Mutating an antibody Fv against a DUF1499 protein

The target is a DUF1499 domain-containing protein from Actinomycetes: MGASYEETMIVPIAAADVGQRAFEVLRHLQGAAGSIATTQPGVLSASFRATWRKWGEKVIVHIDQASDGTVVRIRSACAFPFQVFDWGVNRGNVQRIRAGLESPRRTEVR

The starting Fv, with each chain numbered sequentially: VH: QVQLVQSGAEVKKPGASVKVSCKASGYNLKDNFIHWVRQAPGQGLEWMGRIFMGYNHTKYAPRLQDRVTMTRDTSTSTVYMELSSLRSEDTAVYYCARNNGFRHEWYWGQGTTVTVSS VL: DVVMTQSPLSLPVTLGQPASISCKSSQSLLNSQGNTFLHWFQQRPGQSPRRLIYKASNRDSGVPDRFSGSGSGTDFTLKISRVEAEDVGVYYCMQSLQLPHTFGQGTRLEIK

Computed backbone of the complex, before any changes:
């Protein structure tokens, strides 16, 4: 049990399309007050569930083109660095993002 | 070393279908692509398509897409390639090949000879 | 389809000497992120193919360091610094940038 959770996955589409899909998934899941930034090529950062009562989570999605498909690393961490127990929120964030990246889309690109 | 084991040789008549299996015994293919590549006698390699093992996602060579179907059975770590409406020019050795996107590994099955003759 | 053209198609080489195989694509194999989707395969007599080089210049695990790949864009080269008897076989380049993935015609390497 920690303040963070991380998964790595293969997505069978091109990195540019993964990036676009990841942005759309993050936008959908983060809520109205969140922000999304590309901190460097292939790295998306988003804030989740920050409110006046809690610090929320920081989500980072790292996207690397592989020779087949794309390697995606998804990490969710409590924004407050000393939060020891997260009630599975970080795992929930990662799993929902993973599910969003696994959904079939009509537009498939190399 | 992990190996892919393919089903045995097949002899078919024109117009029939063939289904070749490719199994990774004792191995989880979840993060892998399985490619199918064929080689006609005395000829080079032709890529037929691939399937992602993590969830159902396939891509086929356009010239074969109307006749080829690739499926997976994750409980047995097995991939199937089915080619329908066989012609004599489909006579070839059919290979499956595993690509693991995390480890940059690429391993081939032993090949399956399919002969199409009247 | 991206056409891959290899030369030479037949390559007799003396043991211990270098060998060089050219592969040219009909289109650039460089993607927008600067990666090159060109790979090299070896097929020894009577055996399944095996990948030697991925993304133009990276050796696969277990591939001897006498094999090296180079090139970018549309022109690629596989080199064997010192040919050994076990290197006999057919060598193929393949592109994976676009569907369908396509192979070169193959280069048969033989010991003379």
């Amino acid at each position: 049990m920690g303040a963070s959770y991380e998964e790595t996955m293969i997505v069978p589409i091109a990195a540019a399309d993964v990036g676009q899909r990841a942005f759309e998934v993050l936008r959908h899941l983060q809520g109205a007050a969140g922000s999304i930034a590309t901190t460097q090529p292939g790295v998306l950062s988003a804030s989740f569930r920050a409110t006046w009562r809690k610090w929320g989570e920081k989500v980072i999605v790292h996207i690397d083109q592989a020779s087949d498909g794309t390697v995606v690393r998804i990490r969710s961490a409590c924004a407050f660095p000393f939060q020891v127990f997260d009630w599975g929120v970080n795992r929930g964030n990662v799993q929902r993002i993973r599910a969003g990246l696994e959904s079939p889309r009509r537009t498939e690109v190399r | 070393q992990v190996q892919l084991v393919q089903s045995g040789a097949e002899v078919k008549k024109p117009g029939a279908s063939v289904k070749v299996s490719c199994k990774a015994s004792g191995y989880n293919l979840k993060d892998n692509f399985i490619h199918w590549v064929r080689q006609a006698p005395g000829q080079g390699l032709e890529w037929m398509g691939r399937i992602f093992m993590g969830y159902n996602h396939t891509k086929y060579a356009p010239r074969l897409q109307d006749r080829v179907t690739m499926t997976r059975d994750t409980s047995t770590s097995t991939v199937y390639m089915e080619l329908s409406s066989l012609r004599s020019e489909d006579t070839a050795v059919y290979y499956c090949a595993r690509n693991n996107g995390f480890r940059h590994e690429w391993y081939w099955g032993q090949g399956t000879t399919v002969t199409v003759s009247s | 389809d991206v056409v891959m053209t290899q030369s030479p198609l037949s390559l007799p080489v003396t043991l211990g000497q270098p060998a060089s195989i050219s592969c040219k694509s009909s289109q650039s194999l460089l993607n927008s992120q600067g990666n090159t989707f060109l790979h090299w395969f070896q097929q020894r007599p009577g055996q399944s193919p095996r990948r030697l080089i991925y993304k133009a210049s990276n050796r696969d695990s277990g591939v001897p360091d006498r094999f090296s790949g180079s090139g970018s864009g549309t022109d690629f080269t596989l080199k064997i610094s010192r040919v050994e008897a076990e290197d006999v076989g057919v060598y193929y380049c393949m592109q994976s940038l676009q569907l369908p993935h396509t192979f070169g015609q193959g280069t048969r390497l033989e010991i003379k």

Every structure and outcome here is a computational prediction about the interface, not a measurement.

Does VH F33K + VH F102L + VL L99W compromise binding? In the starting design, our first parent, VH F33 rests against target I10, P12, D68 and G69, VH F102 covers target T8, M9, I10 and V71, and VL L99 grazes target R110. Yes, predicted binding is compromised. The variant cannot be placed reliably. Losing two aromatic rings is a plausible cause, though no single mutation can be blamed.

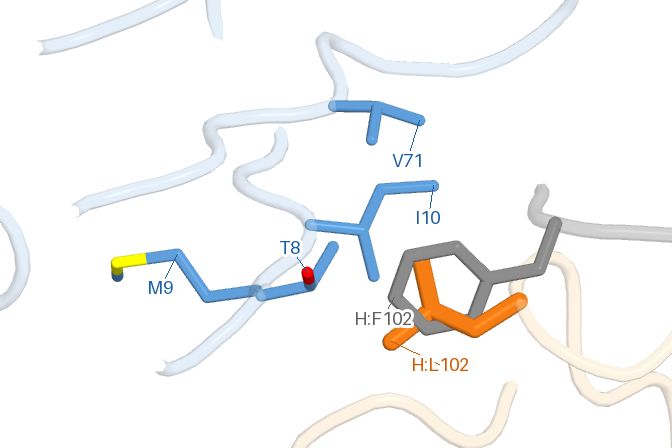
VH F102L, with the old side chain gray, the new one orange, and target T8, M9, I10 and V71 blue. Only one of the repeated predictions is pictured each time, with dashes for its possible hydrogen bonds; the description keeps to bonds found in a majority of the models.

Is binding impaired by VH F52V, which replaces a CDR-H2 ring lying against target I10 and P12? Yes, severely, in the prediction. No trustworthy pose emerges. Valine is still hydrophobic, but is probably too short to cover this patch.

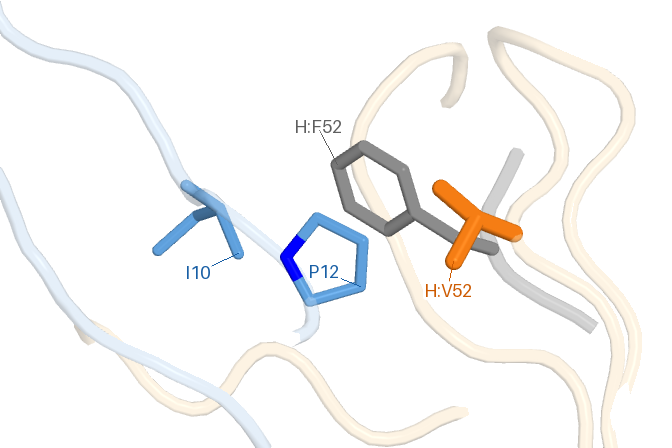
VH F52V laid onto the parent's pose, with target I10 and P12.

How does VH F52I + VH F102R + VL H101N rate: helpful, harmful or neutral? The two phenylalanines share the patch around target I10, and VL H101 brushes target D68. It hurts predicted binding badly. Again the pose is uncertain. A smaller side chain at VH 52 and a charge facing nonpolar surface at VH 102 are both suspects.

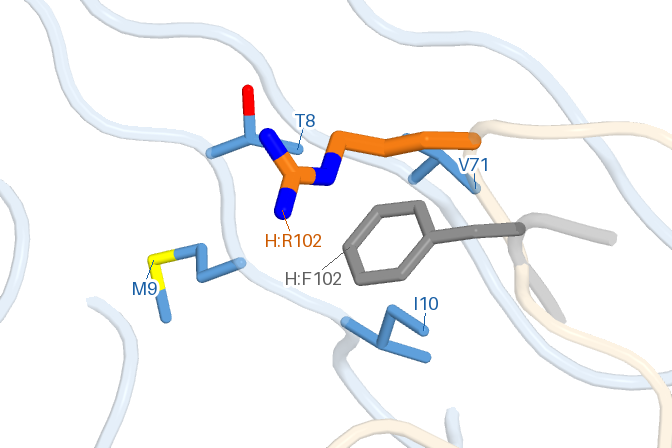
VH F102R with target T8, M9, I10 and V71.

If we swap in VL L99Y, where the CDR-L3 leucine only skims target R110, does the binder hold on any differently? Yes, it is predicted to hold better, and this becomes the parent. The tyrosine hydrogen bonds to target D68, as VH N99 now does, while VL H39 and VL S96 gain bonds to target S67. VH R50 loses its salt bridge to target D68. The added hydroxyl seems to help organize a polar network around this loop.

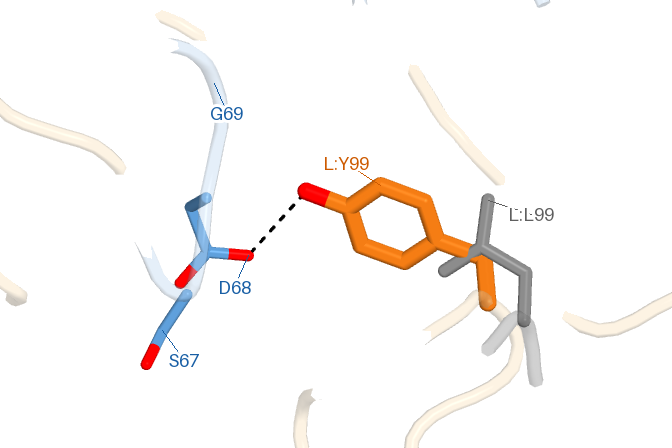
VL L99Y with target S67, D68 and G69, the old binder laid onto the new pose.

Does VH D31S + VL Y99W compromise binding? VH D31, in CDR-H1, leans on target I10, and VL Y99 bonds to target D68. Yes, modelled binding weakens. The serine hardly reaches target I10, the tryptophan finds no stable contact, and bonds to target D64 and S67 disappear. Tryptophan lacks the hydroxyl, so an aromatic ring alone may be insufficient here.

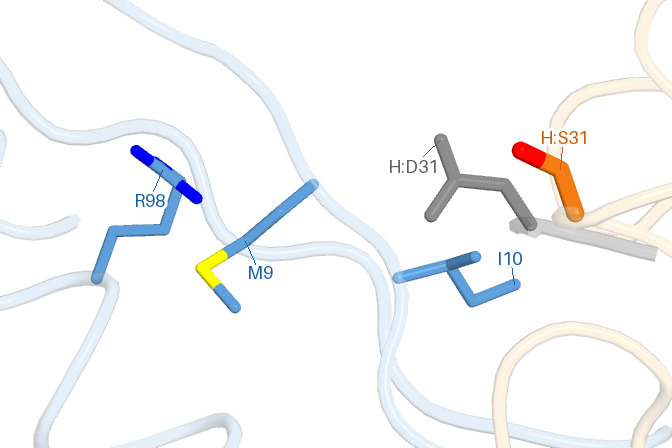
VH D31S with target M9, I10 and R98.

Is binding impaired by VH Y55Q + VH H57N + VH G101L? VH Y55 touches target P12 and P104. VH H57 touches target P12 and I13 and bonds to the target E108 backbone, while VH G101 just reaches target I10 and V71. Yes, predicted binding is greatly impaired. Both new CDR-H2 residues keep only target P12, and the leucine presses on target I10, A66 and V71. The pose shifts and bonds to target P12 and Q65 break, perhaps because the leucine needs more room than the site offers.

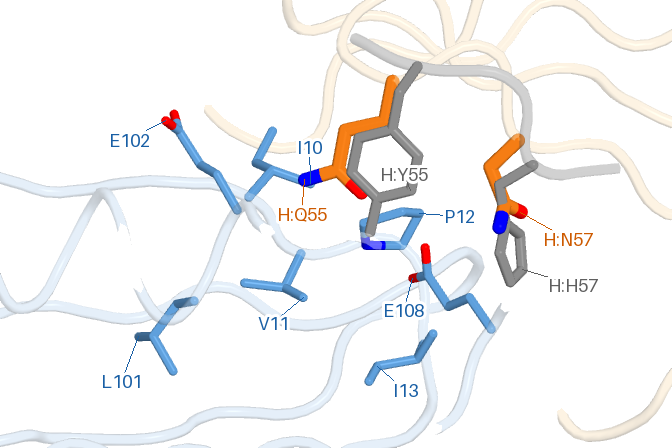
VH Y55Q + VH H57N with target residues including P12, I13, E102 and E108.

Does VH D31S + VL F37L help, hurt or do neither? VH D31 contacts target I10, and VL F37, in CDR-L1, spans target Q65, A66 and S67. It is predicted to hurt a great deal. The serine again barely meets target I10, the leucine retains only target S67, and hydrogen bonds to target Q65 and S67 are lost. The broad ring probably seats the loop for its polar partners.

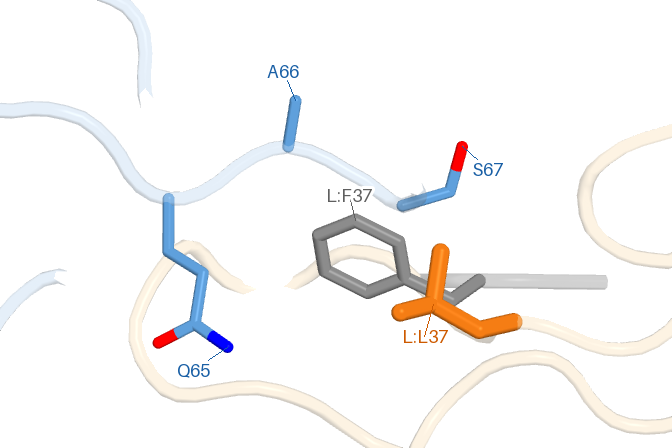
VL F37L with target Q65, A66 and S67.

Would the binder hold on differently with VH D31R + VH H57N? The aspartate sits against target I10, the histidine against target P12, I13 and E108. Not really: computed binding is about the same, and the parent stays. Arginine keeps the contact with target I10, asparagine keeps target P12, and VH K30 no longer lies near the like charge of target R98. The histidine's extra contacts look dispensable, unless the two mutations offset each other.

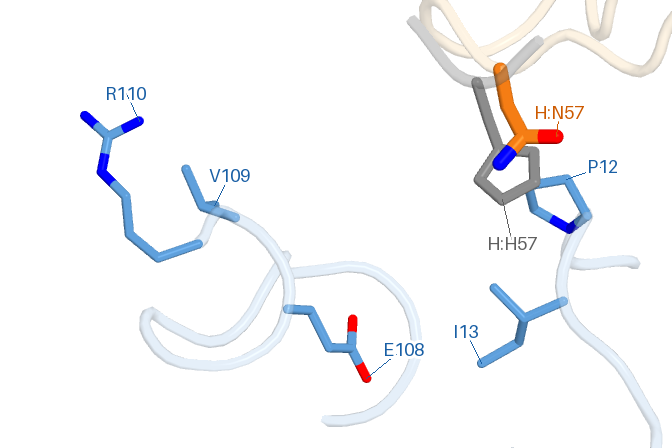
VH H57N with target P12, I13, E108, V109 and R110.

Does VH H35Y, at a CDR-H1 histidine that hydrogen bonds to target D68, compromise binding? Yes, binding is expected to suffer. Tyrosine keeps that bond and adds packing, and VH R50 regains its salt bridge. However, VH N99 lets go of target D68, and VL H39 and VL S96 lose their bonds to target S67. The larger ring apparently disturbs its neighbors.

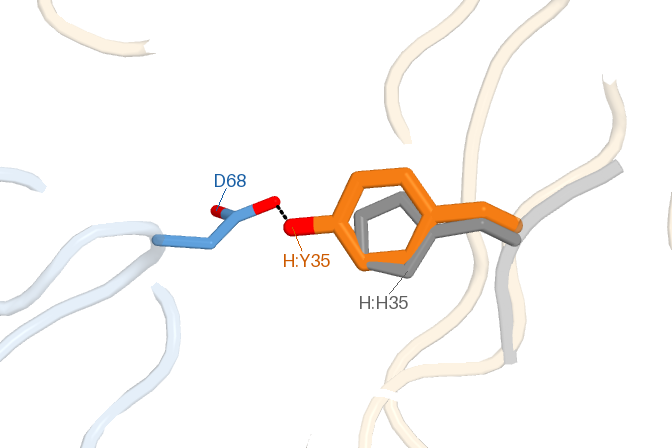
VH H35Y with target D68.

Is binding impaired by VL H101L, whose CDR-L3 histidine bonds to target D68 in this parent? Yes, predicted binding is impaired. The Fv takes a different pose, with the leucine against target P41. Leucine's side chain cannot donate a hydrogen bond to a carboxylate, which likely makes the original site less attractive.

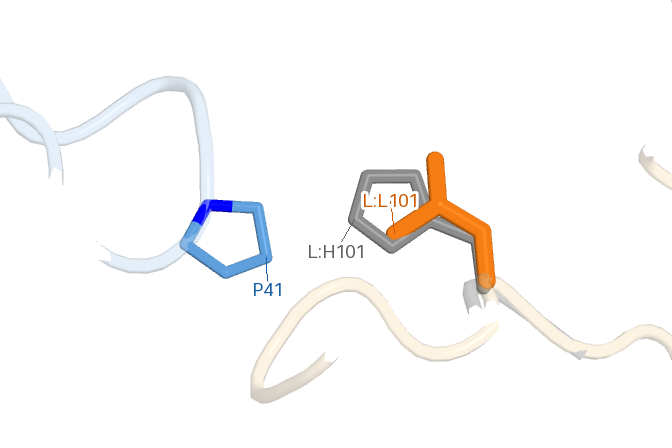
VL H101L with target P41, the old binder laid onto the new pose.

Is VH Y55V + VL Y99R helpful, harmful or neutral? The VH tyrosine lies on target P12 and P104, and the VL tyrosine bonds to target D68. It is harmful in the model. Valine only grazes target P12 and E102, arginine has no lasting partner, and CDR-L1 loses bonds to target D64 and Q65. An opposite charge seems no substitute for a well-placed hydroxyl, although the lost proline packing could also explain the result.

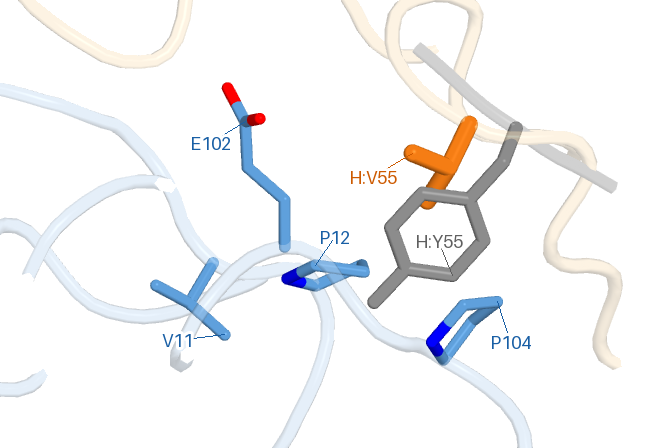
VH Y55V with target V11, P12, E102 and P104.

If we swap in VH W106H, at a CDR-H3 tryptophan that scarcely meets target D68, does the grip change? Yes, the modelled grip loosens. Histidine makes no consistent target contact, and VL Y99 and VL H101 both lose their bonds to target D68. The tryptophan may act indirectly, bracing the pocket around that aspartate.

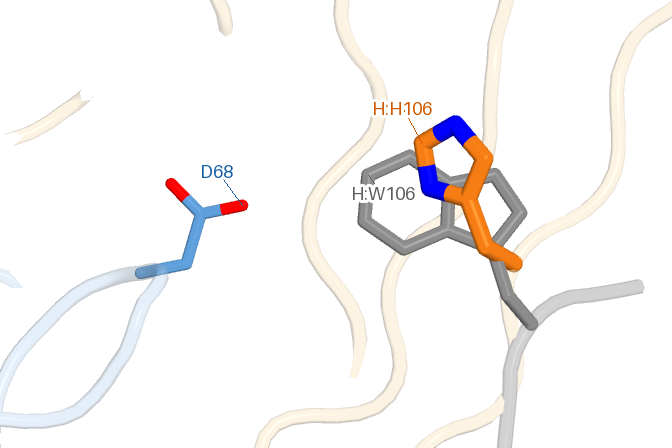
VH W106H with target D68.

Does VL S96Y compromise binding? This CDR-L3 serine sits against target S67 and hydrogen bonds to it. Yes, computed binding is compromised. Tyrosine still touches target S67, but its bond and that of VL H39 are missing, although VH N99 gains one there. The space is probably too tight for a ring.

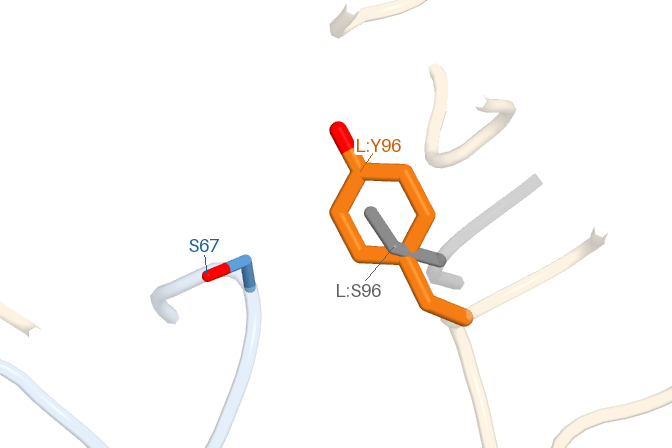
VL S96Y with target S67.

Is binding impaired by VH F102I + VH W106F + VL S96A? VH F102 covers target T8, M9, I10 and V71, VH W106 skims target D68, and VL S96 bonds to target S67. Not at all: predicted binding is enhanced, and all three mutations enter the parent. Isoleucine keeps target T8, M9 and I10, phenylalanine has no steady contact, and alanine nestles against target S67. VL H101 moves its bond from target D68 to the target S67 backbone. The contacts, mostly losses, do not explain the gain, and this round cannot assign credit.

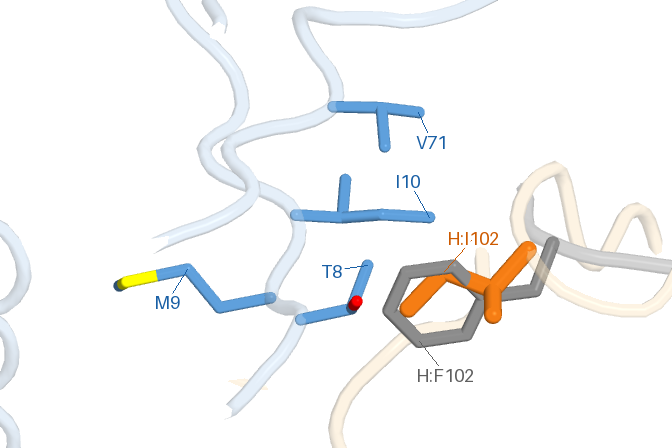
VH F102I with target T8, M9, I10 and V71.

How does VL N31L rate, given that this CDR-L1 asparagine hydrogen bonds to target Q65? It hurts predicted binding. Leucine merely rests on target Q65, VL Q33 loses its bonds to the backbone of target I63 and Q65, and VL H39 releases target S67. VH D31 gains a bond to the target I10 backbone and a salt bridge to target R98, but these apparently cannot make up for the VL losses.

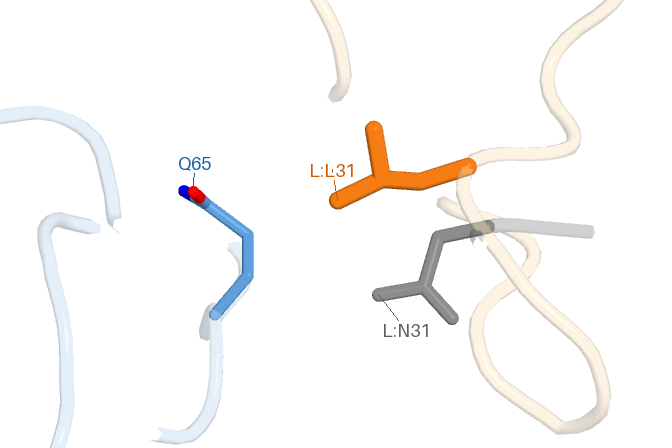
VL N31L with target Q65.

Does the VH H57N + VH G101I + VL F37L variant hold on any differently? VH H57 now touches target P12, VH G101 brushes target I10 and V71, and VL F37 spans target Q65 to S67. Yes, it loses much of its predicted hold. Asparagine keeps target P12, isoleucine meets target I10, A66 and V71, and leucine keeps only target S67. Bonds to target I63 and Q65 break. Bulk at VH 101 and the missing VL ring both echo earlier poor rounds, though neither is tested alone.

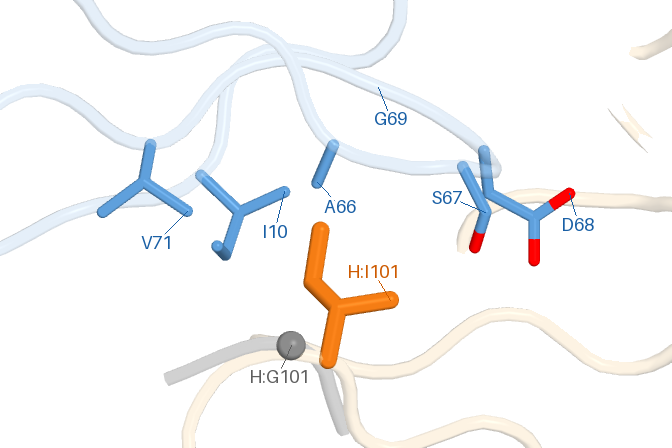
VH G101I with target I10, A66, S67, D68, G69 and V71.

Does VH D31F + VL N31K compromise binding? The aspartate leans on target I10, and the asparagine bonds to target Q65. Yes, modelled binding falls sharply. In a shifted pose, phenylalanine lies on target E102 and P104, while lysine touches target D64 and bonds to the target Q65 backbone. Other backbone bonds appear, but VH F33 leaves target I10, suggesting that the new contacts come at the expense of central packing.

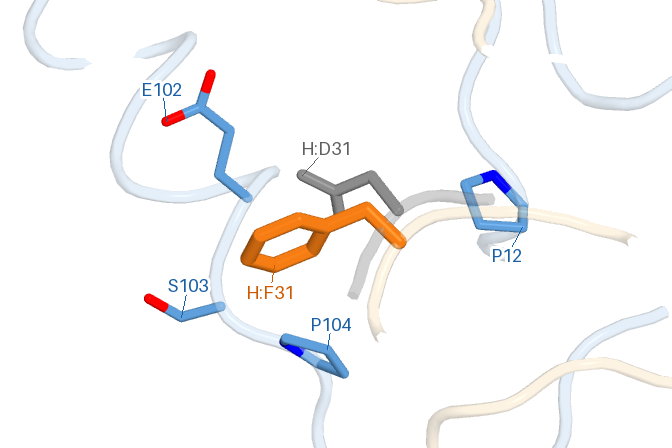
VH D31F with target P12, E102, S103 and P104, the old binder laid onto the new pose.

Is binding impaired by VH D31E + VH F106W? VH D31 contacts target I10, while VH F106 has no regular target partner. No, predicted binding is enhanced, and both mutations are kept. Glutamate stays on target I10, and the restored tryptophan grazes target D68. VL H101 regains its bond to target D68 as VH N99 loses its own, VH F33 reaches target G69, and VH I102 reaches target V71. VH K30 sheds both its repulsion with target R98 and its salt bridge with target E102. A better-braced pocket may contribute, but either mutation could be responsible.

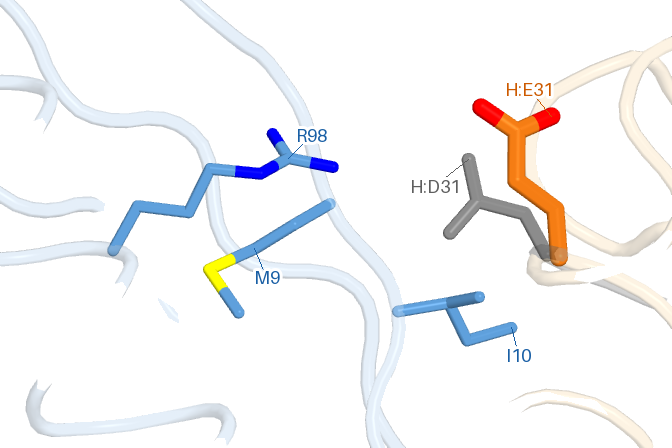
VH D31E with target M9, I10 and R98.

That variant is the best overall, with far better predicted binding than the start. It carries VH D31E + VH F102I + VL S96A + VL L99Y: VH: QVQLVQSGAEVKKPGASVKVSCKASGYNLKENFIHWVRQAPGQGLEWMGRIFMGYNHTKYAPRLQDRVTMTRDTSTSTVYMELSSLRSEDTAVYYCARNNGIRHEWYWGQGTTVTVSS VL: DVVMTQSPLSLPVTLGQPASISCKSSQSLLNSQGNTFLHWFQQRPGQSPRRLIYKASNRDSGVPDRFSGSGSGTDFTLKISRVEAEDVGVYYCMQALQYPHTFGQGTRLEIK

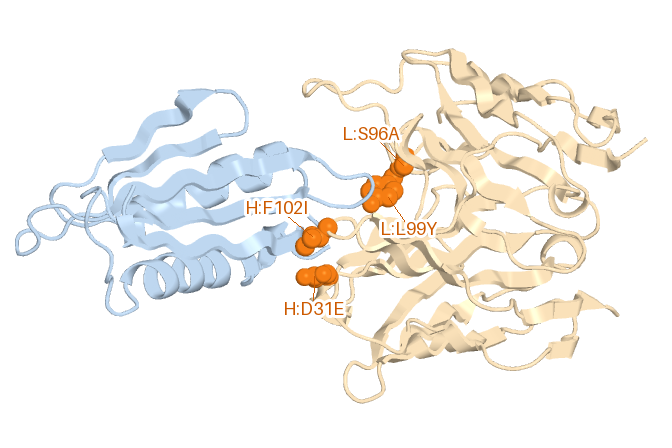
The final complex, with the target pale blue, the binder pale orange, and side chains that differ from the start as orange spheres.

The predictions favor a binder that covers target I10 and P12 with hydrophobic surface. That means aromatic rings at VH 33, VH 52 and VH 55, with the clearest evidence for VH F52, and isoleucine or phenylalanine at VH 102 along the target strand from T8 to I10. Glutamate suits VH 31 at the edge of this patch.

Around target Q65 to D68, they favor precisely placed hydrogen bonds: VH H35, VL Y99 and VL H101 for target D68, VL H39 for target S67, and VL N31 and VL Q33 for target Q65 and the nearby backbone. A ring at VL 37, a small residue at VL 96 and a large aromatic at VH 106 appear to support that network.

They disfavor shrinking the CDR-H2 rings, replacing the loop's polar partners with leucine, and crowding VH 35, VL 96 or probably VH 101. Here, a new contact tends not to improve predicted binding when it displaces the hydrogen bonds around it.